# A nanobody against Immunity protein 10

The surface covered by this nanobody combined a largely hydrophobic helix, the face of neighbouring strands and several polar loops. It belonged to Immunity protein 10 from Flavobacteriales.

Target sequence: MDFIAKEISISDEGFGITISICQKEDKYNPNIDLSFEEIVNSMGKYILLQKTYAEDEFETDYYYFESHDKDNCGELDDYEIVLSHSEFIIKAPNFKYKIGIDSDSILFDELKQALQYFTKDKGKLIVL

Starting binder sequence: EVQLVESGGGLVQAGGSLRLSCVASGIYYHIRFLAWYRQPPGNERDWVATIFGFREYYADSVKGRFTVSRDNAKNTLYLQMNSLEPEDTATYYCWDYSQDIWGQGTLVTVSS

Predicted structure:
């Protein structure tokens, strides 16, 4: 278990879909005087997945991953995601994250749907 | 070697909008630790907005009017500036915290 998530965020900005899973909750949102280091520390461990939609038929969707490990970021090519009500697992050739989650049925369905979009044409989703 | 290049500045009337871009270039560089700053004429650089991962933070003076976003496919940081005021007049810079690198800046002038 790499970490236990306290915050999961799913957004669709029209250009793509973003899924984030974060160890720490951003409770106070006290923005104006935080140093960059304080912002980094307030997040703790995290992963971020972003699928950017192709703009025309001559492009392909772009699949992006990043985490708190600075070396584990960039384009995703070959990956598998395993989802259950208590865990999120992502496996790629060069890294693996196993994350504890506490999802209810509403959050689980939203996360499942977002991951289905994320894995529709690349990667693999296994729901337990 | 990482380089940051801002663009999108110009002259706009109060109440108008501008969208700034900061394009990062460098082999295998990914924008993760970027912030927007601005330097009003004759003044020091002031923090405007920060994005780290998925979290966005704003100075009180721009909150609700400015929006920061990341396009990882294009390695570009954006600043959407709405409801511009003459006090927003400044040279806008992007800054990479991890490399301590600044862009050259893009001038925004808001006329009344």
């Amino acid at each position: 278990m790499d970490f236990i998530a306290k915050e999961i965020s799913i957004s669709d900005e029209g250009f793509g879909i973003t899924i984030s899973i974060c160890q720490k909750e951003d409770k106070y949102n006290p923005n104006i005087d935080l140093s960059f280091e304080e912002i980094v520390n307030s997040m703790g461990k995290y992963i971020l997945l972003q699928k950017t939609y192709a703009e025309d038929e001559f492009e392909t969707d772009y699949y992006y991953f990043e985490s708190h490990d600075k070396d584990n970021c960039g384009e995703l090519d070959d990956y598998e995601i395993v989802l259950s009500h208590s865990e999120f697992i992502i496996k790629a050739p060069n890294f693996k994250y196993k994350i504890g989650i506490d999802s209810d049925s509403i959050l689980f369905d939203e996360l499942k749907q977002a991951l289905q979009y994320f894995t529709k044409d690349k990667g693999k989703l296994i729901v337990l | 070697e990482v380089q940051l290049v801002e663009s999108g500045g110009g002259l706009v009337q109060a109440g108008g909008s501008l969208r700034l871009s900061c394009v990062a270039s460098g082999i295998y560089y990914h924008i993760r630790f970027l912030a927007w700053y601005r330097q009003p004429p004759g003044n020091e650089r002031d923090w405007v907005a920060t994005i780290f991962g998925f979290r966005e933070y704003y100075a009180d003076s721009v909150k609700g009017r400015f929006t920061v976003s990341r396009d990882n496919a294009k390695n570009t940081l954006y600043l959407q500036m709405n409801s511009l005021e003459p006090e927003d007049t400044a040279t806008y810079y992007c800054w990479d915290y991890s490399q301590d690198i600044w862009g050259q800046g893009t001038l925004v002038t808001v006329s009344s």

Residues are numbered sequentially along each chain, without an antibody numbering scheme. At the start, the binder's CDR2 lay across target helix residues F36, I39, V40 and M43, reaching C22 on a strand and D26 in a loop. CDR1 and CDR3 also met target F36, while framework residues lay against target Q50, T52, Y62 and Y64.

Nothing here was measured: every structure and outcome was computed. Each mutant was made from, and compared with, the best design so far, called the baseline.

## 1. Y to H at position 58

Binder Y58, in CDR2, had no stable contact with the target. Were the binder to take on histidine here, the prediction was for no change in binding, so the baseline stood. H58 made no stable contact either, which probably explained the tolerance.

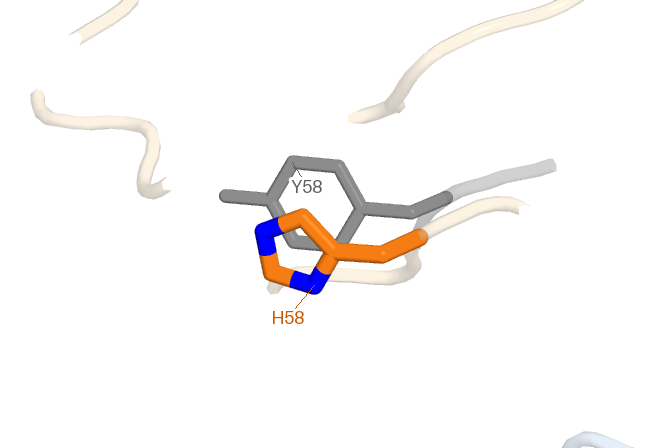
Y to H at position 58, with no target residue near enough to draw; close-ups show old side chains in gray, new ones in orange and target residues in blue. Here and below, any dashes link polar atoms that lie close in one sampled model; the text follows the consensus of the predictions, so the two can differ.

## 2. F to N at position 33

Binder F33, in CDR1, rested against target F36. Predicted binding after the replacement was on par with that of the baseline, which was retained. The small, polar N33 lost that contact, while binder Y57 gained a hydrogen bond to target S42. Either the gain offset the loss, or the phenylalanine had contributed little.

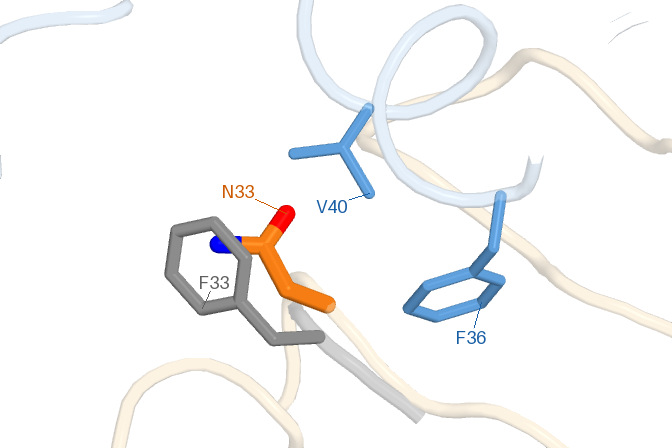
F to N at position 33, with target F36 and V40.

## 3. F to P at position 54

Binder F54, in CDR2, spread across target E7, S9, S20, C22 and M43. Applied to the baseline, proline favored binding in the model and was carried forward. P54 kept target C22 and M43, gave up the three polar neighbours and reached Y46. Its compact ring may have fitted this nonpolar patch better, and its restricted backbone may have steadied the loop.

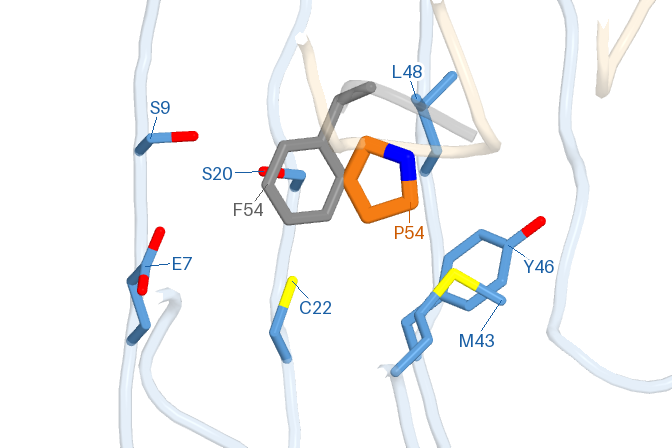
F to P at position 54, with target residues including S20, C22, M43 and Y46.

## 4. P to E at position 54 and Y to R at position 97

Binder P54 touched target C22, M43 and Y46, while Y97, in CDR3, touched target F36 and I39. With both replacements in place, the binder was expected to bind far worse, and the mutant was discarded. It adopted a different pose, in which E54 had no lasting contact and R97 lay against target F36, V40 and K70. Placing charges on hydrophobic surfaces was probably costly, although this mutant could not apportion the blame.

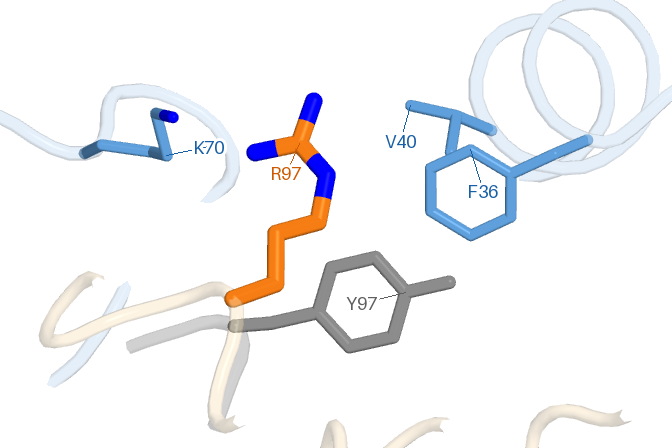
Y to R at position 97, with target F36, V40 and K70 and the old binder overlaid on the new pose.

## 5. S to I at position 98

Binder S98, in CDR3, sat against target F36. The isoleucine mutant was classed as reducing predicted affinity and was set aside. The binder docked differently, with I98 against target E66 and C73. The bulkier, branched side chain may not have fitted where serine had been.

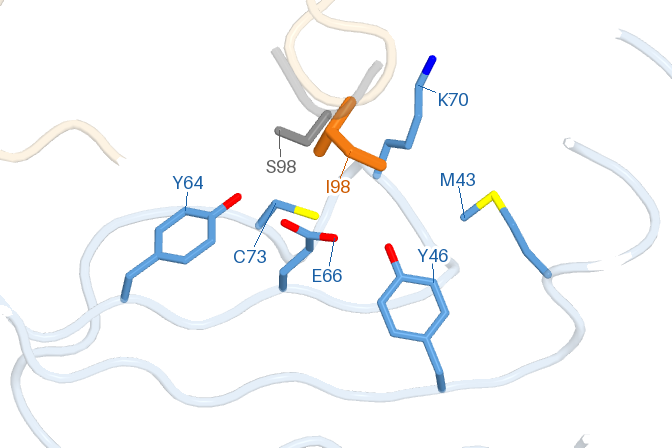
S to I at position 98, with target residues including E66 and C73 and the old binder overlaid on the new pose.

## 6. G to L at position 53 and R to H at position 55

In CDR2, binder G53 grazed target Y46, L48 and E66. Binder R55 formed a salt bridge with target D26 and a hydrogen bond to the backbone of K24. The predicted affinity of the double mutant trailed that of the baseline, which stood.

The pose shifted. L53 found no stable partner, while H55 hydrogen-bonded to target D26 and touched Y28. Binder R32 lost its contacts with target S67 and K70, and binder R70 its salt bridge to target E66. Crowding at the former glycine or loss of the arginine could each have been responsible.

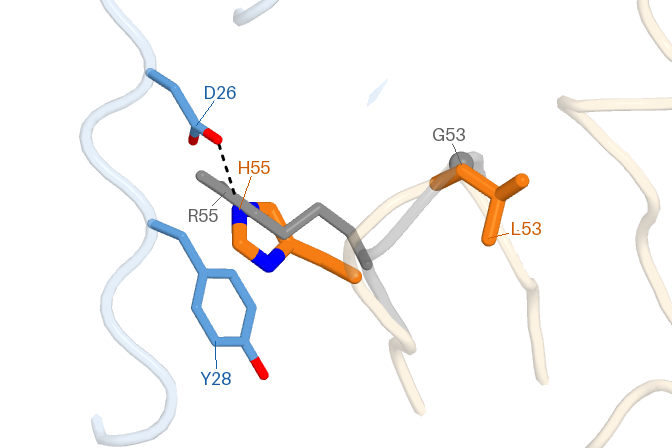
R to H at position 55 and G to L at position 53, with target D26 and Y28 and the old binder overlaid on the new pose.

## 7. R to H at position 32 and F to L at position 52

Binder R32, in CDR1, hydrogen-bonded to target Y46 and the backbone of S67, and touched E66 and K70. Binder F52, in CDR2, covered target F36, I39, V40 and M43. Making both replacements was predicted to leave binding about the same, so neither was kept.

H32 hydrogen-bonded to target E66, and L52 retained target I39 and M43. Binder H30 and Y57 lost touch with target Y64 and P30, respectively. Neither original side chain appeared indispensable, though opposing effects could have cancelled.

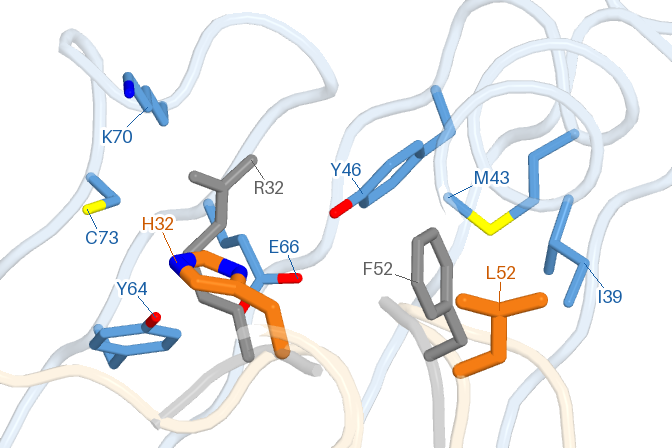
R to H at position 32 and F to L at position 52, with target residues including I39, M43, Y46 and E66.

## 8. F to I at position 52

Binder F52 still lay over target F36, I39, V40 and M43. Modelled binding with isoleucine was better than that of the baseline, and this mutant took its place. I52 kept target I39, V40 and M43 but no longer reached F36. Since contact was lost, the benefit may have come from a more comfortable fit of the compact, branched side chain against the helix.

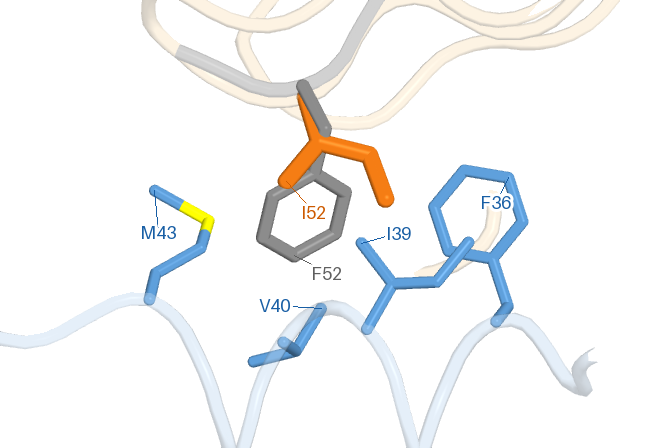
F to I at position 52, with target F36, I39, V40 and M43.

## 9. H to Q at position 30

Binder H30, in CDR1, touched target Y64, C73 and G74. Glutamine was computed to be neutral for binding and was not adopted. Q30 retained only target Y64. Binder R32 gained a salt bridge to target E66 and binder D71 met target T52, but binder N72 lost its hydrogen bond to target Q50. These exchanges seemed to balance.

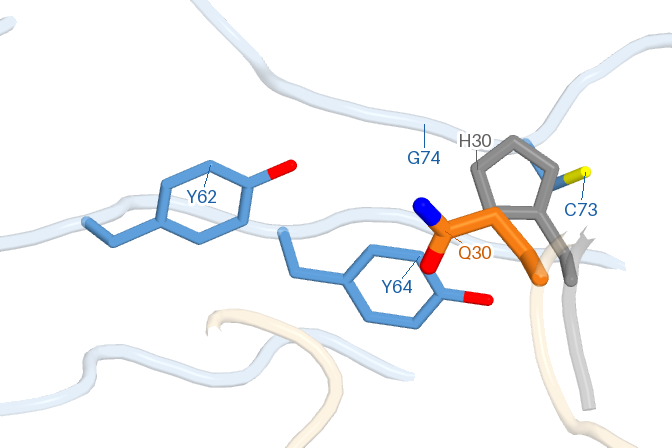
H to Q at position 30, with target Y62, Y64, C73 and G74.

## 10. R to Q at position 55

Binder R55 formed salt bridges with target E7 and D26 and a hydrogen bond to the backbone of K24. With glutamine in place, the binder plausibly bound about as well, according to the model, and arginine stayed. Q55 only brushed target E7, C22 and K24. Binder W47 gained contact with target I32, while binder Y57 no longer rested on target D26. Exposed salt bridges often contribute little because water competes for the charges, which may have applied here.

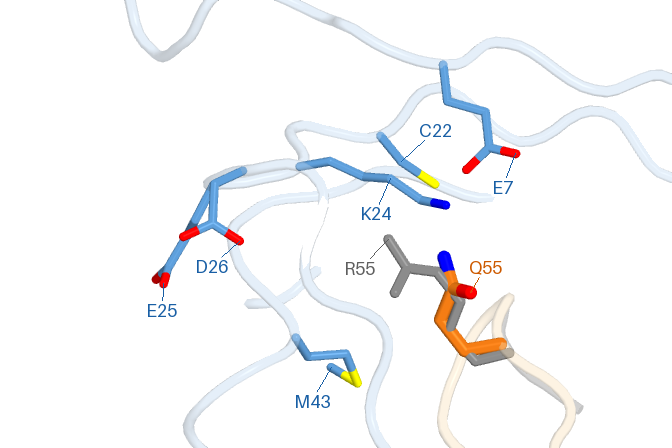
R to Q at position 55, with target residues including E7, K24 and D26.

## 11. I to P at position 31 and F to L at position 33

In CDR1, binder I31 had no persistent contact, and F33 touched target F36. The double mutant was classed as enhancing predicted affinity and became the baseline.

P31 likewise stayed clear of the target, while L33 reached both target F36 and I39. In the binder's framework, Y37 now met target F36, and W47 met target L34 and F36. Binder R32 lost contact with target E66, and binder I52 with target I39. Leucine may have let the framework close around the helix, or proline may have shaped the loop; their effects were not separated.

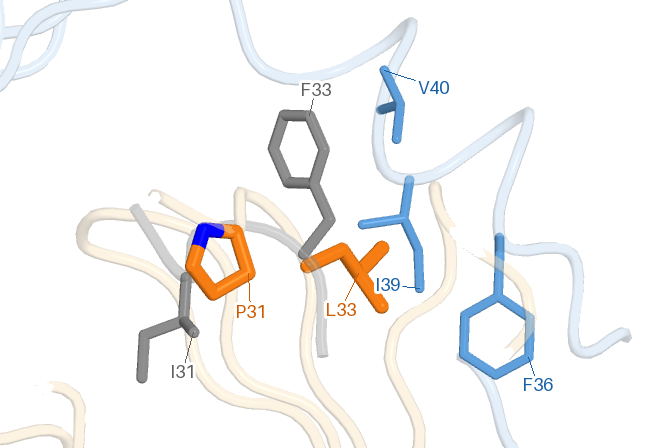
F to L at position 33 and I to P at position 31, with target F36, I39 and V40.

## 12. T to S at position 50 and R to W at position 55

Binder T50, in CDR2, touched target F36. Binder R55 paired with target D26, hydrogen-bonded to S42 and the K24 backbone, and lay along M43. The predicted affinity conferred by these replacements fell below that of the baseline, and both were dropped.

S50 merely grazed target P30, while W55 hydrogen-bonded to target E7 and touched C22 and M43. Binder Y37 and W47 lost their hold on target F36 and L34, and new contacts from binder R32, Y97 and S98 apparently did not compensate. Either the missing threonine methyl or the bulky tryptophan could have disturbed the fit.

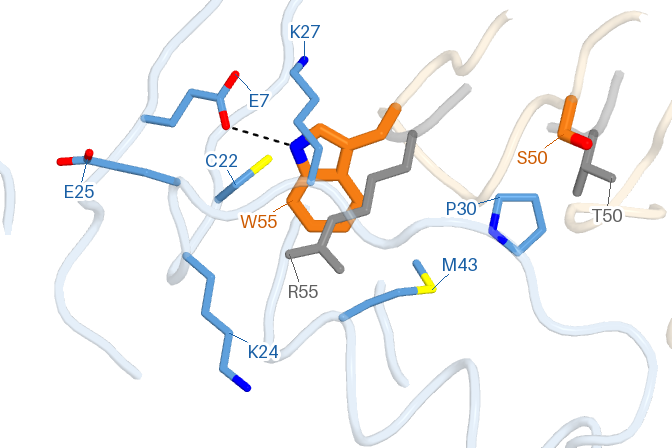
R to W at position 55 and T to S at position 50, with target residues including E7, C22, P30 and M43.

## 13. Y to F at position 97

Binder Y97 rested on target F36 and V40. Removing its hydroxyl was predicted to bring a loss of binding, so tyrosine was kept. F97 touched only target F36. Binder I52 regained target I39, but binder Y37 and W47 came away from target F36 and L34. The hydroxyl may have helped position the ring, although no hydrogen bond to the target accounted for its value.

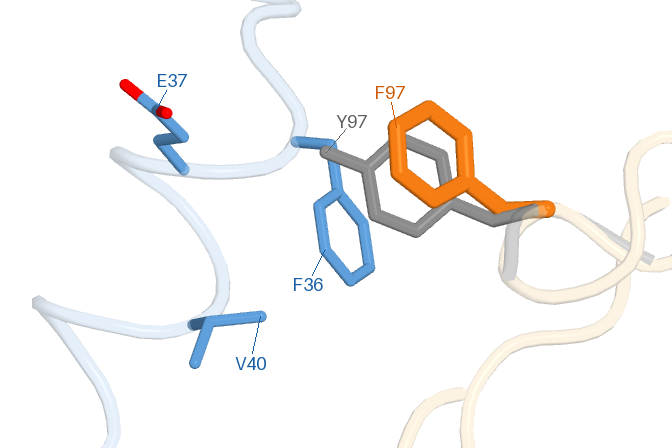
Y to F at position 97, with target F36, E37 and V40.

## 14. P to L at position 54

Binder P54 nestled against target S20, C22, M43 and Y46. Computed binding with leucine was worse than that of the baseline, which was retained. L54 touched target T18 and S20 instead. Binder H30 and R32 gained contacts, but binder L33 and Y37 lost target F36, and binder W47 lost target P30. As with phenylalanine earlier, hydrophobicity alone seemed no substitute for proline's shape.

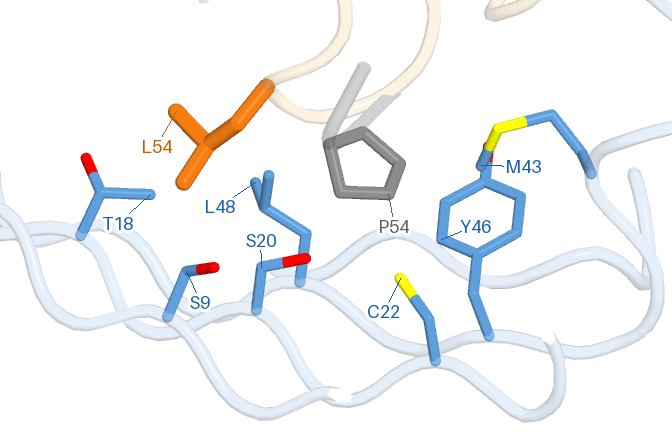
P to L at position 54, with target residues including T18, S20, C22, M43 and Y46.

## 15. Y to E at position 57

Binder Y57, in CDR2, hydrogen-bonded to target D26 and lay against Y28, P30 and I39. Applied to the baseline, glutamate disfavored binding in the model and was rejected. E57 touched target N29 and brought its negative charge close to target D26. Binder R32 made new contacts, but binder Y37 and W47 lost target F36 and L34. Repulsion and the loss of the aromatic surface probably both mattered.

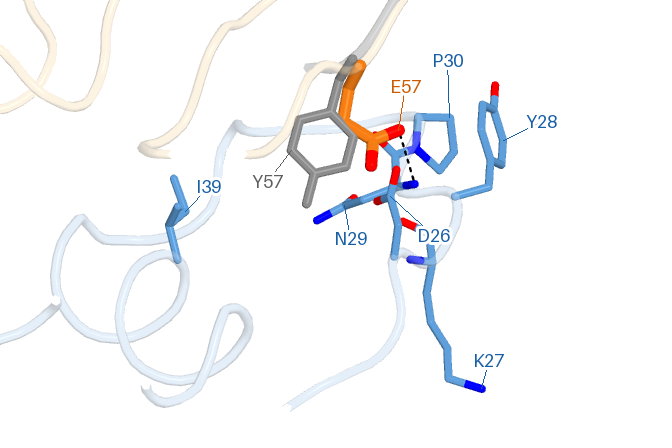
Y to E at position 57, with target residues including D26, Y28, N29 and P30.

## 16. R to N at position 55

Binder R55 engaged target K24, D26, S42 and M43. With asparagine in place, the binder was expected to bind worse, so the baseline stood. N55 touched only target D26, without a salt bridge or hydrogen bond. Binder I52 regained target I39, while binder Y37 and W47 again lost target F36 and L34.

Because glutamine had been tolerated, lost charge alone was an incomplete explanation. Asparagine may have been too short, or arginine may have mattered more in this later baseline.

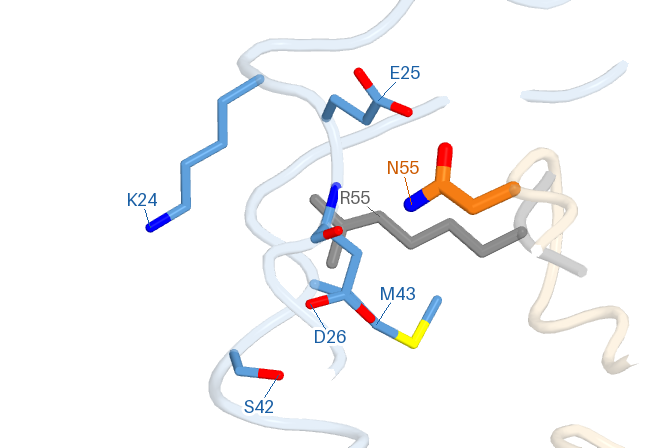
R to N at position 55, with target residues including K24, D26, S42 and M43.

## 17. P to D at position 54

Binder P54 occupied the patch formed by target S20, C22, M43 and Y46. The aspartate mutant was classed as greatly reducing predicted affinity and was discarded. The pose changed, leaving D54 without a stable contact. A carboxylate was probably costly to bury on this mostly nonpolar patch, which suggested that glutamate here had contributed to the loss in mutant 4.

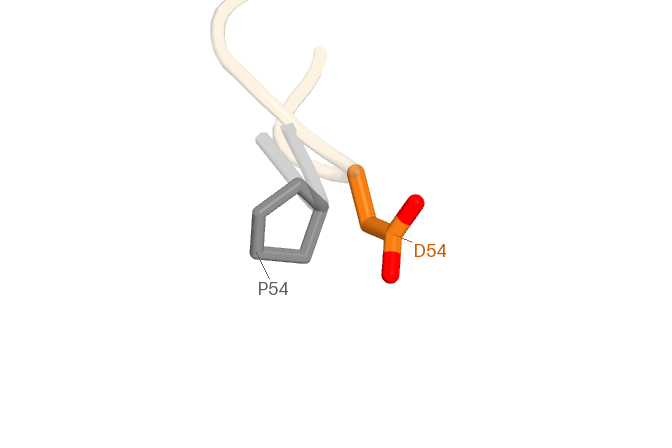
P to D at position 54, with the old binder overlaid on the new pose and no target residue near enough to draw.

## The final design

The best design was mutant 11, carrying I to P at position 31, F to L at position 33, F to I at position 52 and F to P at position 54. Its predicted binding was far better than that of the starting design, and its interface was modelled with confidence.

Final binder sequence: EVQLVESGGGLVQAGGSLRLSCVASGIYYHPRLLAWYRQPPGNERDWVATIIGPREYYADSVKGRFTVSRDNAKNTLYLQMNSLEPEDTATYYCWDYSQDIWGQGTLVTVSS

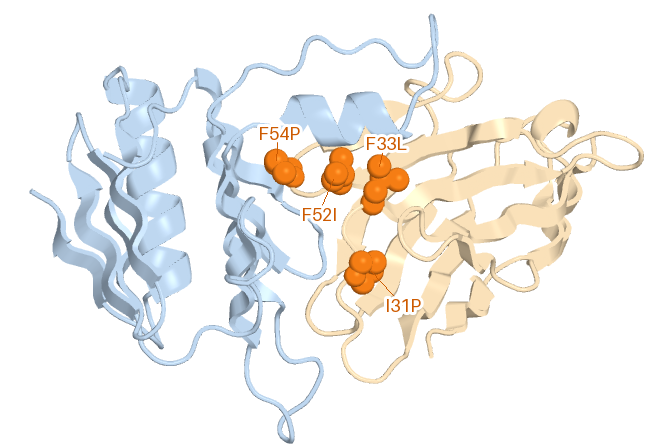
The final complex, with the target in pale blue, the binder in pale orange and side chains that differ from the start as orange spheres.

## What the target wants from a binder

The predictions favored a close hydrophobic fit around the target's helix. Binder L33, Y37, W47, T50, W95 and Y97 surrounded target F36, and several mutants with weaker predicted binding lost the contacts made by Y37 and W47. Compact side chains did best nearby: isoleucine at binder position 52, against target V40 and M43, and proline at 54, against target C22, M43 and Y46. Leucine at binder position 33 was favored together with proline at 31.

Beside target D26, the predictions favored tyrosine at binder position 57 and a long polar side chain at 55, where arginine was retained and glutamine had been tolerated earlier. Binder residues 70 to 74 added contacts with target Q50, T52, E55, Y62 and Y64, but were never varied. Binder positions 30 and 58 tolerated the replacements tried.

The predictions argued most strongly against an acidic residue at binder position 54. They also disfavored leucine there, asparagine at 55, glutamate at 57, phenylalanine in place of tyrosine at 97, and isoleucine at 98.